# Mutating a nanobody against the chemotaxis protein CheW

The target was the purine-binding chemotaxis protein CheW from Oryzihumus: MNGTRQLSSFTVDDGLFGLDVEHVQEVIRTPRITPVPLAPPAVLGLANLRGQVVTVLDLRTRLGLEPRPGPGAVTVVVRHEGEVVGLVADAPGDVFEVDEDQQDPPPEALTGPPADLISGTCRLPDRLLLVLDVEQAVRVTAPA

The starting binder was a 112-residue nanobody: EVQLVESGGGLVQAGGSLRLSCVASGIIDALGFMAWYRQPPGNERDWVATIIGGLTWYADSVKGRFTVSRDNAKNTLYLQMNSLEPEDTATYYCWDDTRKIWGQGTLVTVSS

The site on CheW combined a loop running from Pro107 to Thr111 with hydrophobic residues including Phe17, Leu65, Pro114, Leu128 and Leu130. It also held charged side chains, among them Asp14, Arg123 and Arg127. Numbering is sequential along each chain and follows no antibody scheme.

All structures and binding changes here came from a structure prediction model's assessment of each interface, and none was measured. Each candidate was built on the best design so far, called the parent sequence.

## Leucine in place of Ile52

The binder's Ile52, in CDR2, only grazed the target's Leu110 and Leu128. Leucine at this position was predicted to strengthen binding, and the mutation was kept.

Leu52 rested against CheW's Leu128 and Leu130. The two side chains are the same size, so moving the branch farther from the backbone probably improved the fit.

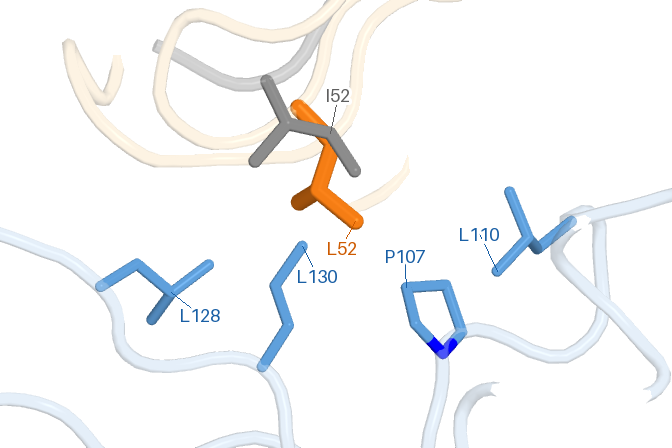
Leucine in place of Ile52, with the old side chain gray, the new one orange, and target residues Pro107, Leu110, Leu128 and Leu130 blue. In every panel, a dashed line is a polar contact in that particular model; a bond that most other predictions lack is treated as absent in the text.

## Tyrosine in place of Asp29, valine in place of Leu31

In CDR1, Asp29 formed a salt bridge with the target's Arg123, and Leu31 lay against its Arg127. With tyrosine and valine in their places, predicted affinity fell below that of the parent sequence.

Tyr29 touched CheW's Arg123 and Leu128, while Val31 touched Arg127 and Leu128. The extra packing may not have repaid the lost salt bridge, though neither mutation was tested alone.

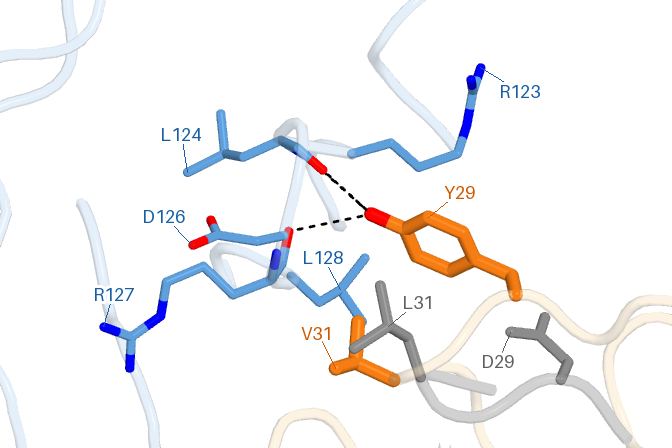
Tyrosine in place of Asp29 and valine in place of Leu31, with target residues including Arg123, Arg127 and Leu128.

## Glutamate in place of Asp29, tyrosine in place of Phe33

This candidate lengthened the acid paired with the target's Arg123 and added a hydroxyl to CDR1's Phe33, which sat against target residues Pro107, Ala109 and Leu110. Together, the mutations hurt modelled binding and were dropped.

Tyr33 kept those contacts and hydrogen-bonded to the Ala109 backbone, but Glu29 found no lasting partner, and the binder's Leu52 lost CheW's Leu128. Keeping the charge was not enough to keep the salt bridge.

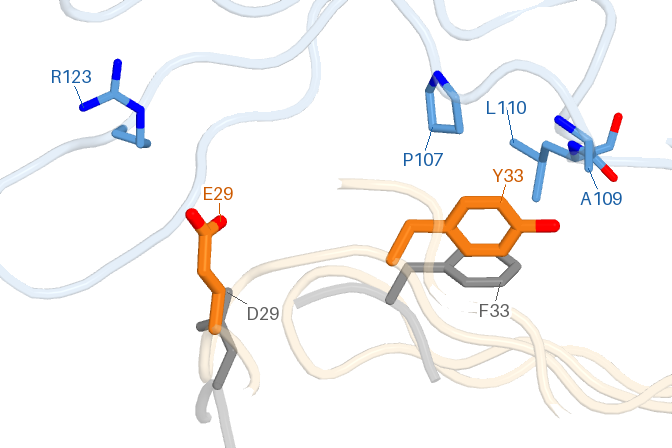
Glutamate in place of Asp29 and tyrosine in place of Phe33, with target residues Pro107, Ala109, Leu110 and Arg123.

## Serine in place of Asp29

Here the only residue changed was Asp29, the partner of CheW's Arg123. Swapping in serine gave a weaker predicted binder, so the parent sequence stood.

Ser29, short and uncharged, made no consistent contact with the target. This isolated change suggested that the salt bridge itself mattered.

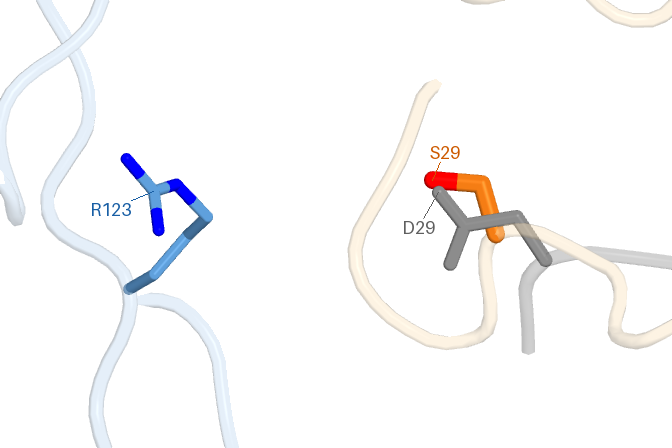
Serine in place of Asp29, with the target's Arg123.

## Tyrosine in place of Trp57

Trp57, in CDR2, hydrogen-bonded to the backbone of the target's Leu63 and leaned on its Leu65 and Pro114. Tyrosine was computed to be detrimental to binding and was not kept.

Tyr57 made the same contacts, while the binder's Leu52 traded CheW's Leu128 for Leu110. The contacts did not clearly explain the loss, although a smaller ring may cover this hydrophobic surface less fully.

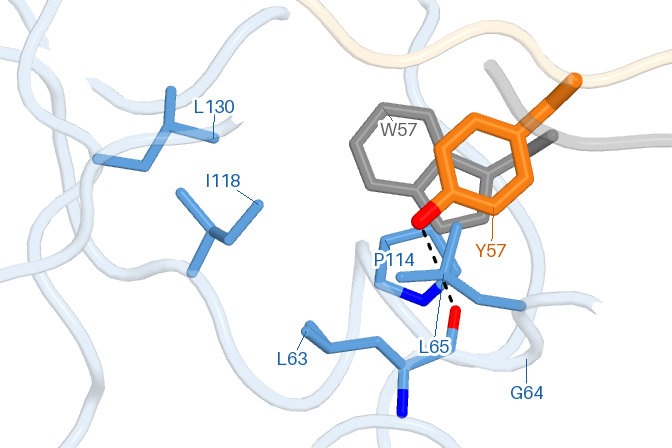
Tyrosine in place of Trp57, with target residues including Leu63, Leu65, Pro114 and Ile118.

## Histidine in place of Phe33

The binder's Phe33 lay across Pro107, Ala109 and Leu110 of the target loop. Histidine at this CDR1 position was predicted to leave binding about as it was, and phenylalanine stayed.

His33 held on to Pro107 and Leu110 but not Ala109, which suggested that the loop could accept a smaller, more polar ring.

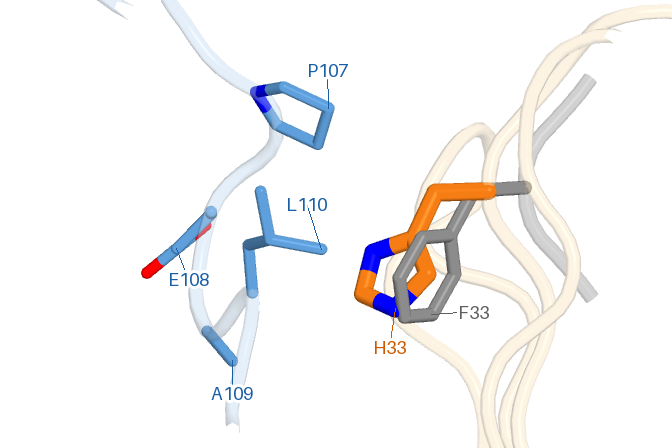
Histidine in place of Phe33, with target residues Pro107 through Leu110.

## Aspartate in place of Gly54

Gly54, in CDR2, made only glancing contact with the target's Asp14. With aspartate there, predicted affinity rose sharply, and this candidate became the parent sequence.

Asp54 pressed against Asp14 and hydrogen-bonded to it through its own backbone. Elsewhere, the binder's Phe33 lost CheW's Leu110, and Leu52 lost Leu128. Neighbouring acids normally repel, so the gain was hard to explain from charge. The hydrogen bond, or a loop made less flexible by replacing glycine, may have outweighed the repulsion.

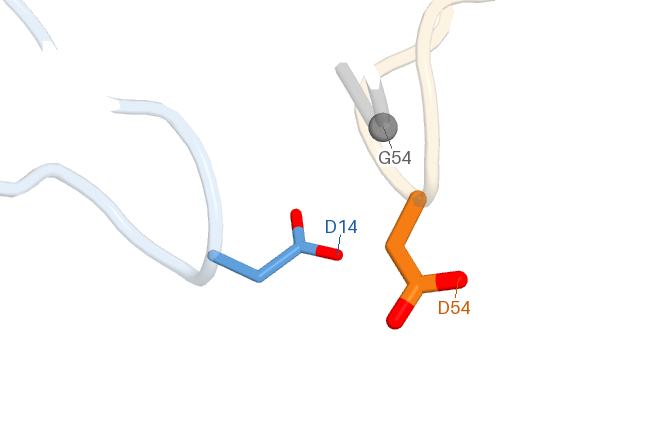
Aspartate in place of Gly54, with the target's Asp14.

## Tyrosine in place of Phe33, arginine in place of Asp54

Phe33 now touched the target's Pro107, Leu128 and Leu130, while Asp54 sat against its Asp14. Introducing tyrosine and arginine together hurt predicted binding badly, and both were discarded.

Arg54 formed a salt bridge with Asp14 but lacked the backbone hydrogen bond, and Tyr33 met CheW's Pro107, Leu110 and Leu130. The binder's Trp47 gained contact with Thr111, while its Leu52 and Lys100 lost Leu130 and Glu108, respectively. An attractive charge pair apparently could not offset the other changes.

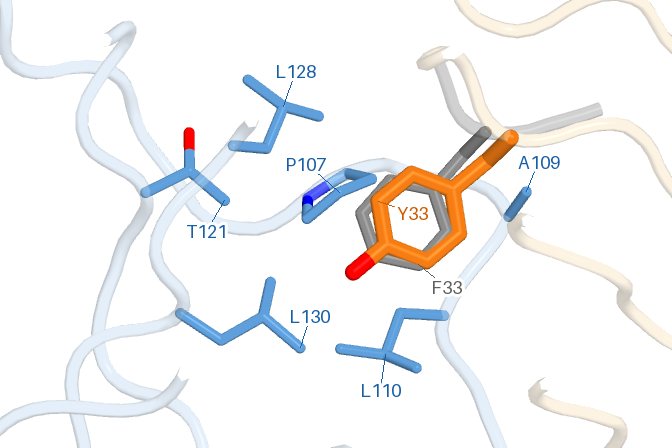
Tyrosine in place of Phe33, with target residues including Pro107, Leu110, Leu128 and Leu130.

## Tyrosine in place of Phe33 alone

This candidate retained Asp54 and changed only the ring touching CheW's Pro107, Leu128 and Leu130. With tyrosine swapped in, the nanobody was modelled as a weaker binder than the parent sequence, which remained in place.

The binder shifted, and Tyr33 lay on the target's Pro107, Ala109 and Leu110. It hydrogen-bonded to the Ala109 backbone while the binder's Thr50 lost its own bond there, so the hydroxyl may merely have displaced an existing interaction. The milder loss implied that Arg54 had added to the previous candidate's decline.

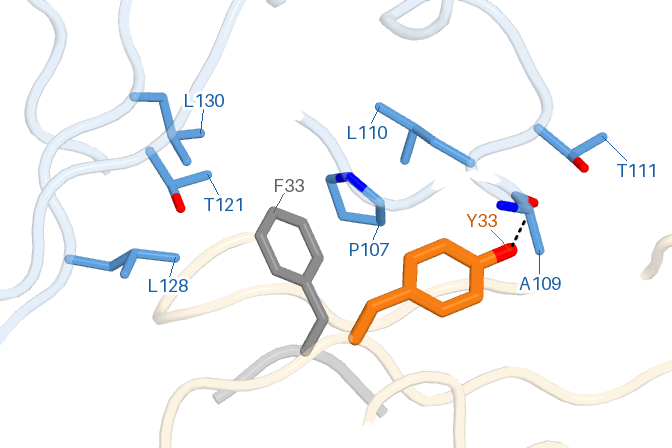
Tyrosine in place of Phe33, with target residues including Pro107, Ala109, Leu110 and Thr111.

## Phenylalanine in place of Thr50, valine in place of Leu55

In CDR2, Thr50 touched the target's Ala109 and bonded to its backbone, while Leu55 contacted target residues Gly15, Phe17 and Leu65. The two mutations were predicted to benefit binding, and both were carried forward.

In a shifted pose, Phe50 covered CheW's Leu110 and Thr111, and Val55 met Phe17 and Leu130. The binder's Asp29 regained a salt bridge to Arg123 that had lapsed in the parent sequence, and Phe33 left Leu128 and Leu130 for Ala109. Better hydrophobic packing may have repaid the lost hydrogen bond, but neither mutation could be credited separately.

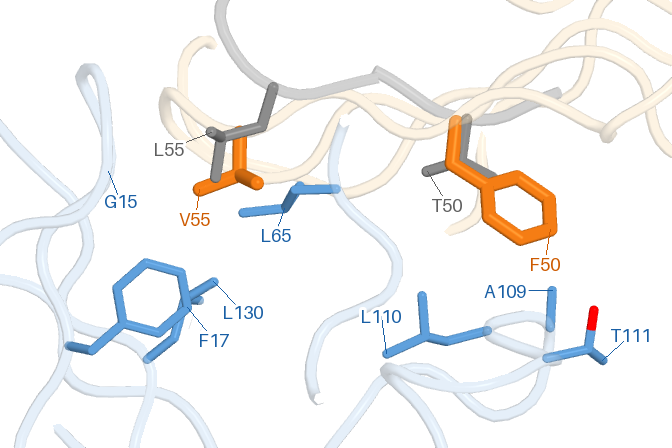
Phenylalanine in place of Thr50 and valine in place of Leu55, with target residues including Phe17, Leu110, Thr111 and Leu130.

## Leucine in place of Trp57

By now Trp57 touched the target's Leu65, Leu110, Pro114 and Ile118, and still bonded to the Leu63 backbone. Leucine at this CDR2 position was predicted to weaken binding greatly and was rejected.

Leu57 retained only Leu65 and Pro114. New hydrogen bonds from the binder's Lys63 and Gly64 to the target's Gly64 and Glu66 did not compensate. Alongside the smaller loss with tyrosine, this suggested that both ring area and a hydrogen bond donor counted.

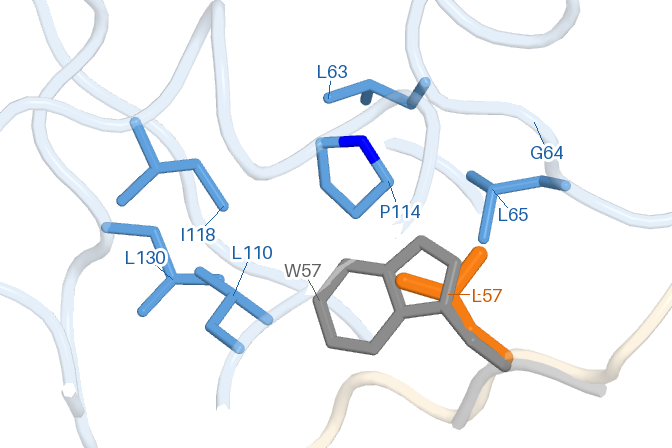
Leucine in place of Trp57, with target residues including Leu63, Leu65, Leu110, Pro114 and Ile118.

## Isoleucine in place of Leu31

CDR1's Leu31 rested on the target's Arg127 and Leu128. With isoleucine, computed affinity roughly matched that of the parent sequence, which was retained.

Ile31 kept both contacts and also reached CheW's Arg123. Either isomer seemed to supply enough nonpolar surface.

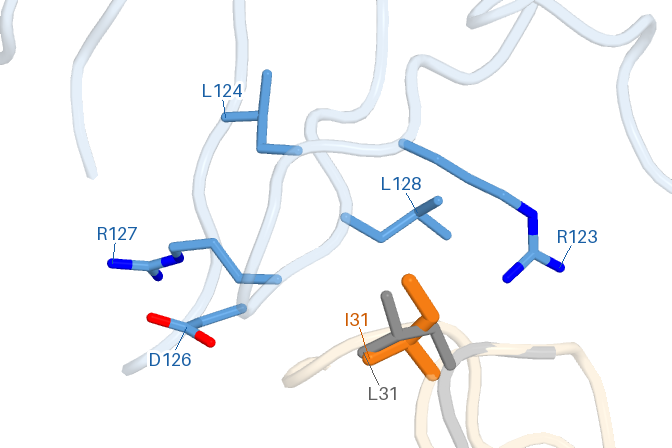
Isoleucine in place of Leu31, with target residues including Arg123, Arg127 and Leu128.

## Lysine in place of Thr56

Thr56, in CDR2, only brushed the target's Leu65. Lysine neither helped nor hurt predicted binding appreciably and was not adopted.

Lys56 was just as peripheral, which probably explained the indifference, although the binder's Phe50 lost touch with CheW's Thr111.

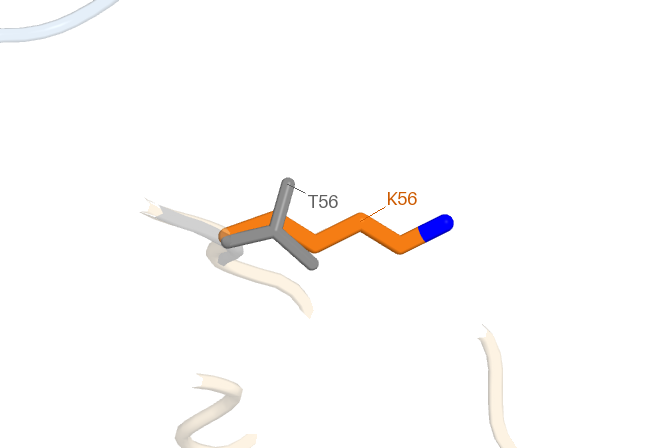
Lysine in place of Thr56, with no target residue near enough to be drawn.

## Leucine in place of Phe33

Phe33 was again lying on the target's Pro107, Ala109 and Leu110. Swapping in leucine gave a nanobody expected to bind much like the parent sequence, so phenylalanine remained.

Leu33 preserved all three contacts. The binder's Asp97 gained packing and a hydrogen bond to the Ala109 backbone, while Phe50 lost the target's Thr111. An aromatic ring appeared unnecessary at position 33.

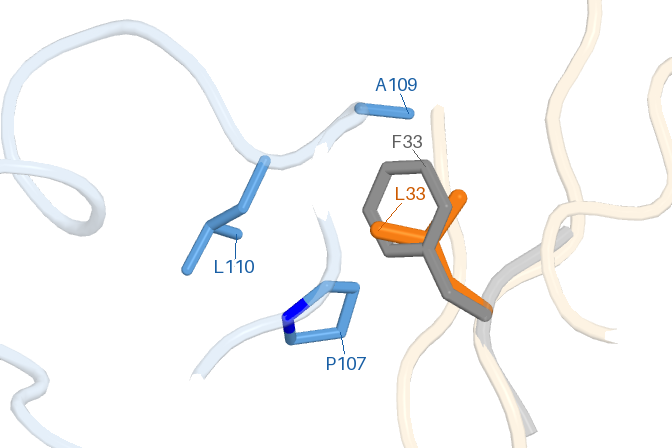
Leucine in place of Phe33, with target residues Pro107, Ala109 and Leu110.

## Glutamate in place of Gly32

Gly32, in CDR1, scarcely reached the target's Arg123. Glutamate was predicted to be detrimental relative to the parent sequence and was left out.

Glu32 formed no stable contact, and the binder's Asp29 lost its salt bridge to Arg123, although Val55 picked up CheW's Leu65. The added side chain may have disturbed the loop that positioned Asp29.

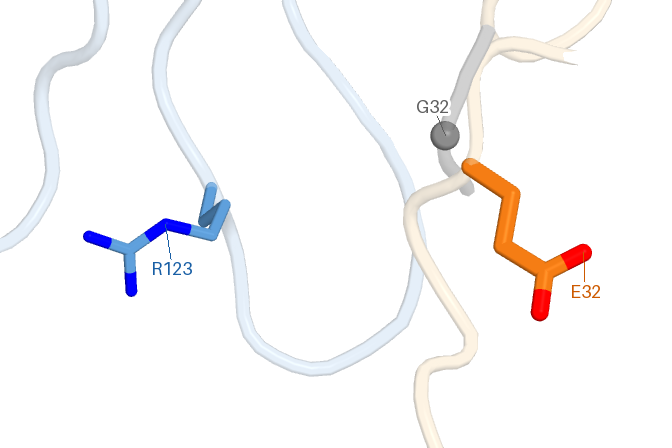
Glutamate in place of Gly32, with the target's Arg123.

## The resulting design

The best design overall was: EVQLVESGGGLVQAGGSLRLSCVASGIIDALGFMAWYRQPPGNERDWVAFILGDVTWYADSVKGRFTVSRDNAKNTLYLQMNSLEPEDTATYYCWDDTRKIWGQGTLVTVSS

It carried phenylalanine in place of Thr50, leucine in place of Ile52, aspartate in place of Gly54 and valine in place of Leu55. Its predicted binding was far better than the starting design's, and its interface was modelled with confidence. In this complex, Asp54 also formed a salt bridge with the target's Arg127, another possible reason why an acid suited that position.

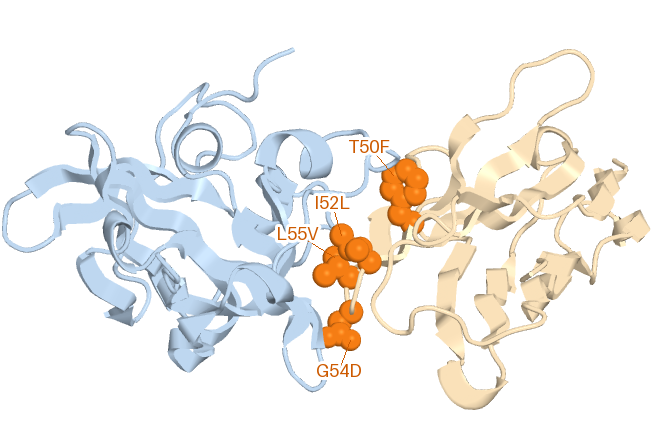
The whole final complex, with the target pale blue, the binder pale orange and the side chains that differ from the start as orange spheres.

## What CheW wants from a binder

The predictions favored a largely hydrophobic CDR2. Tryptophan at binder position 57 covered the target's Leu65 and Pro114 patch while bonding to the Leu63 backbone. Leucine at 52 reached CheW's Leu128 and Leu130, and phenylalanine at 50 with valine at 55 helped as a pair. Aspartates at 29 and 54 supplied partners for the target's Arg123 and Arg127.

Other binder positions allowed more freedom: leucine or isoleucine at 31, phenylalanine, histidine or leucine at 33, and threonine or lysine at 56. The predictions argued against shrinking Trp57, replacing Asp29 or putting tyrosine at 33. They also gave no reward for adding a charge merely because its opposite lay nearby, as with glutamate at 32 or arginine at 54.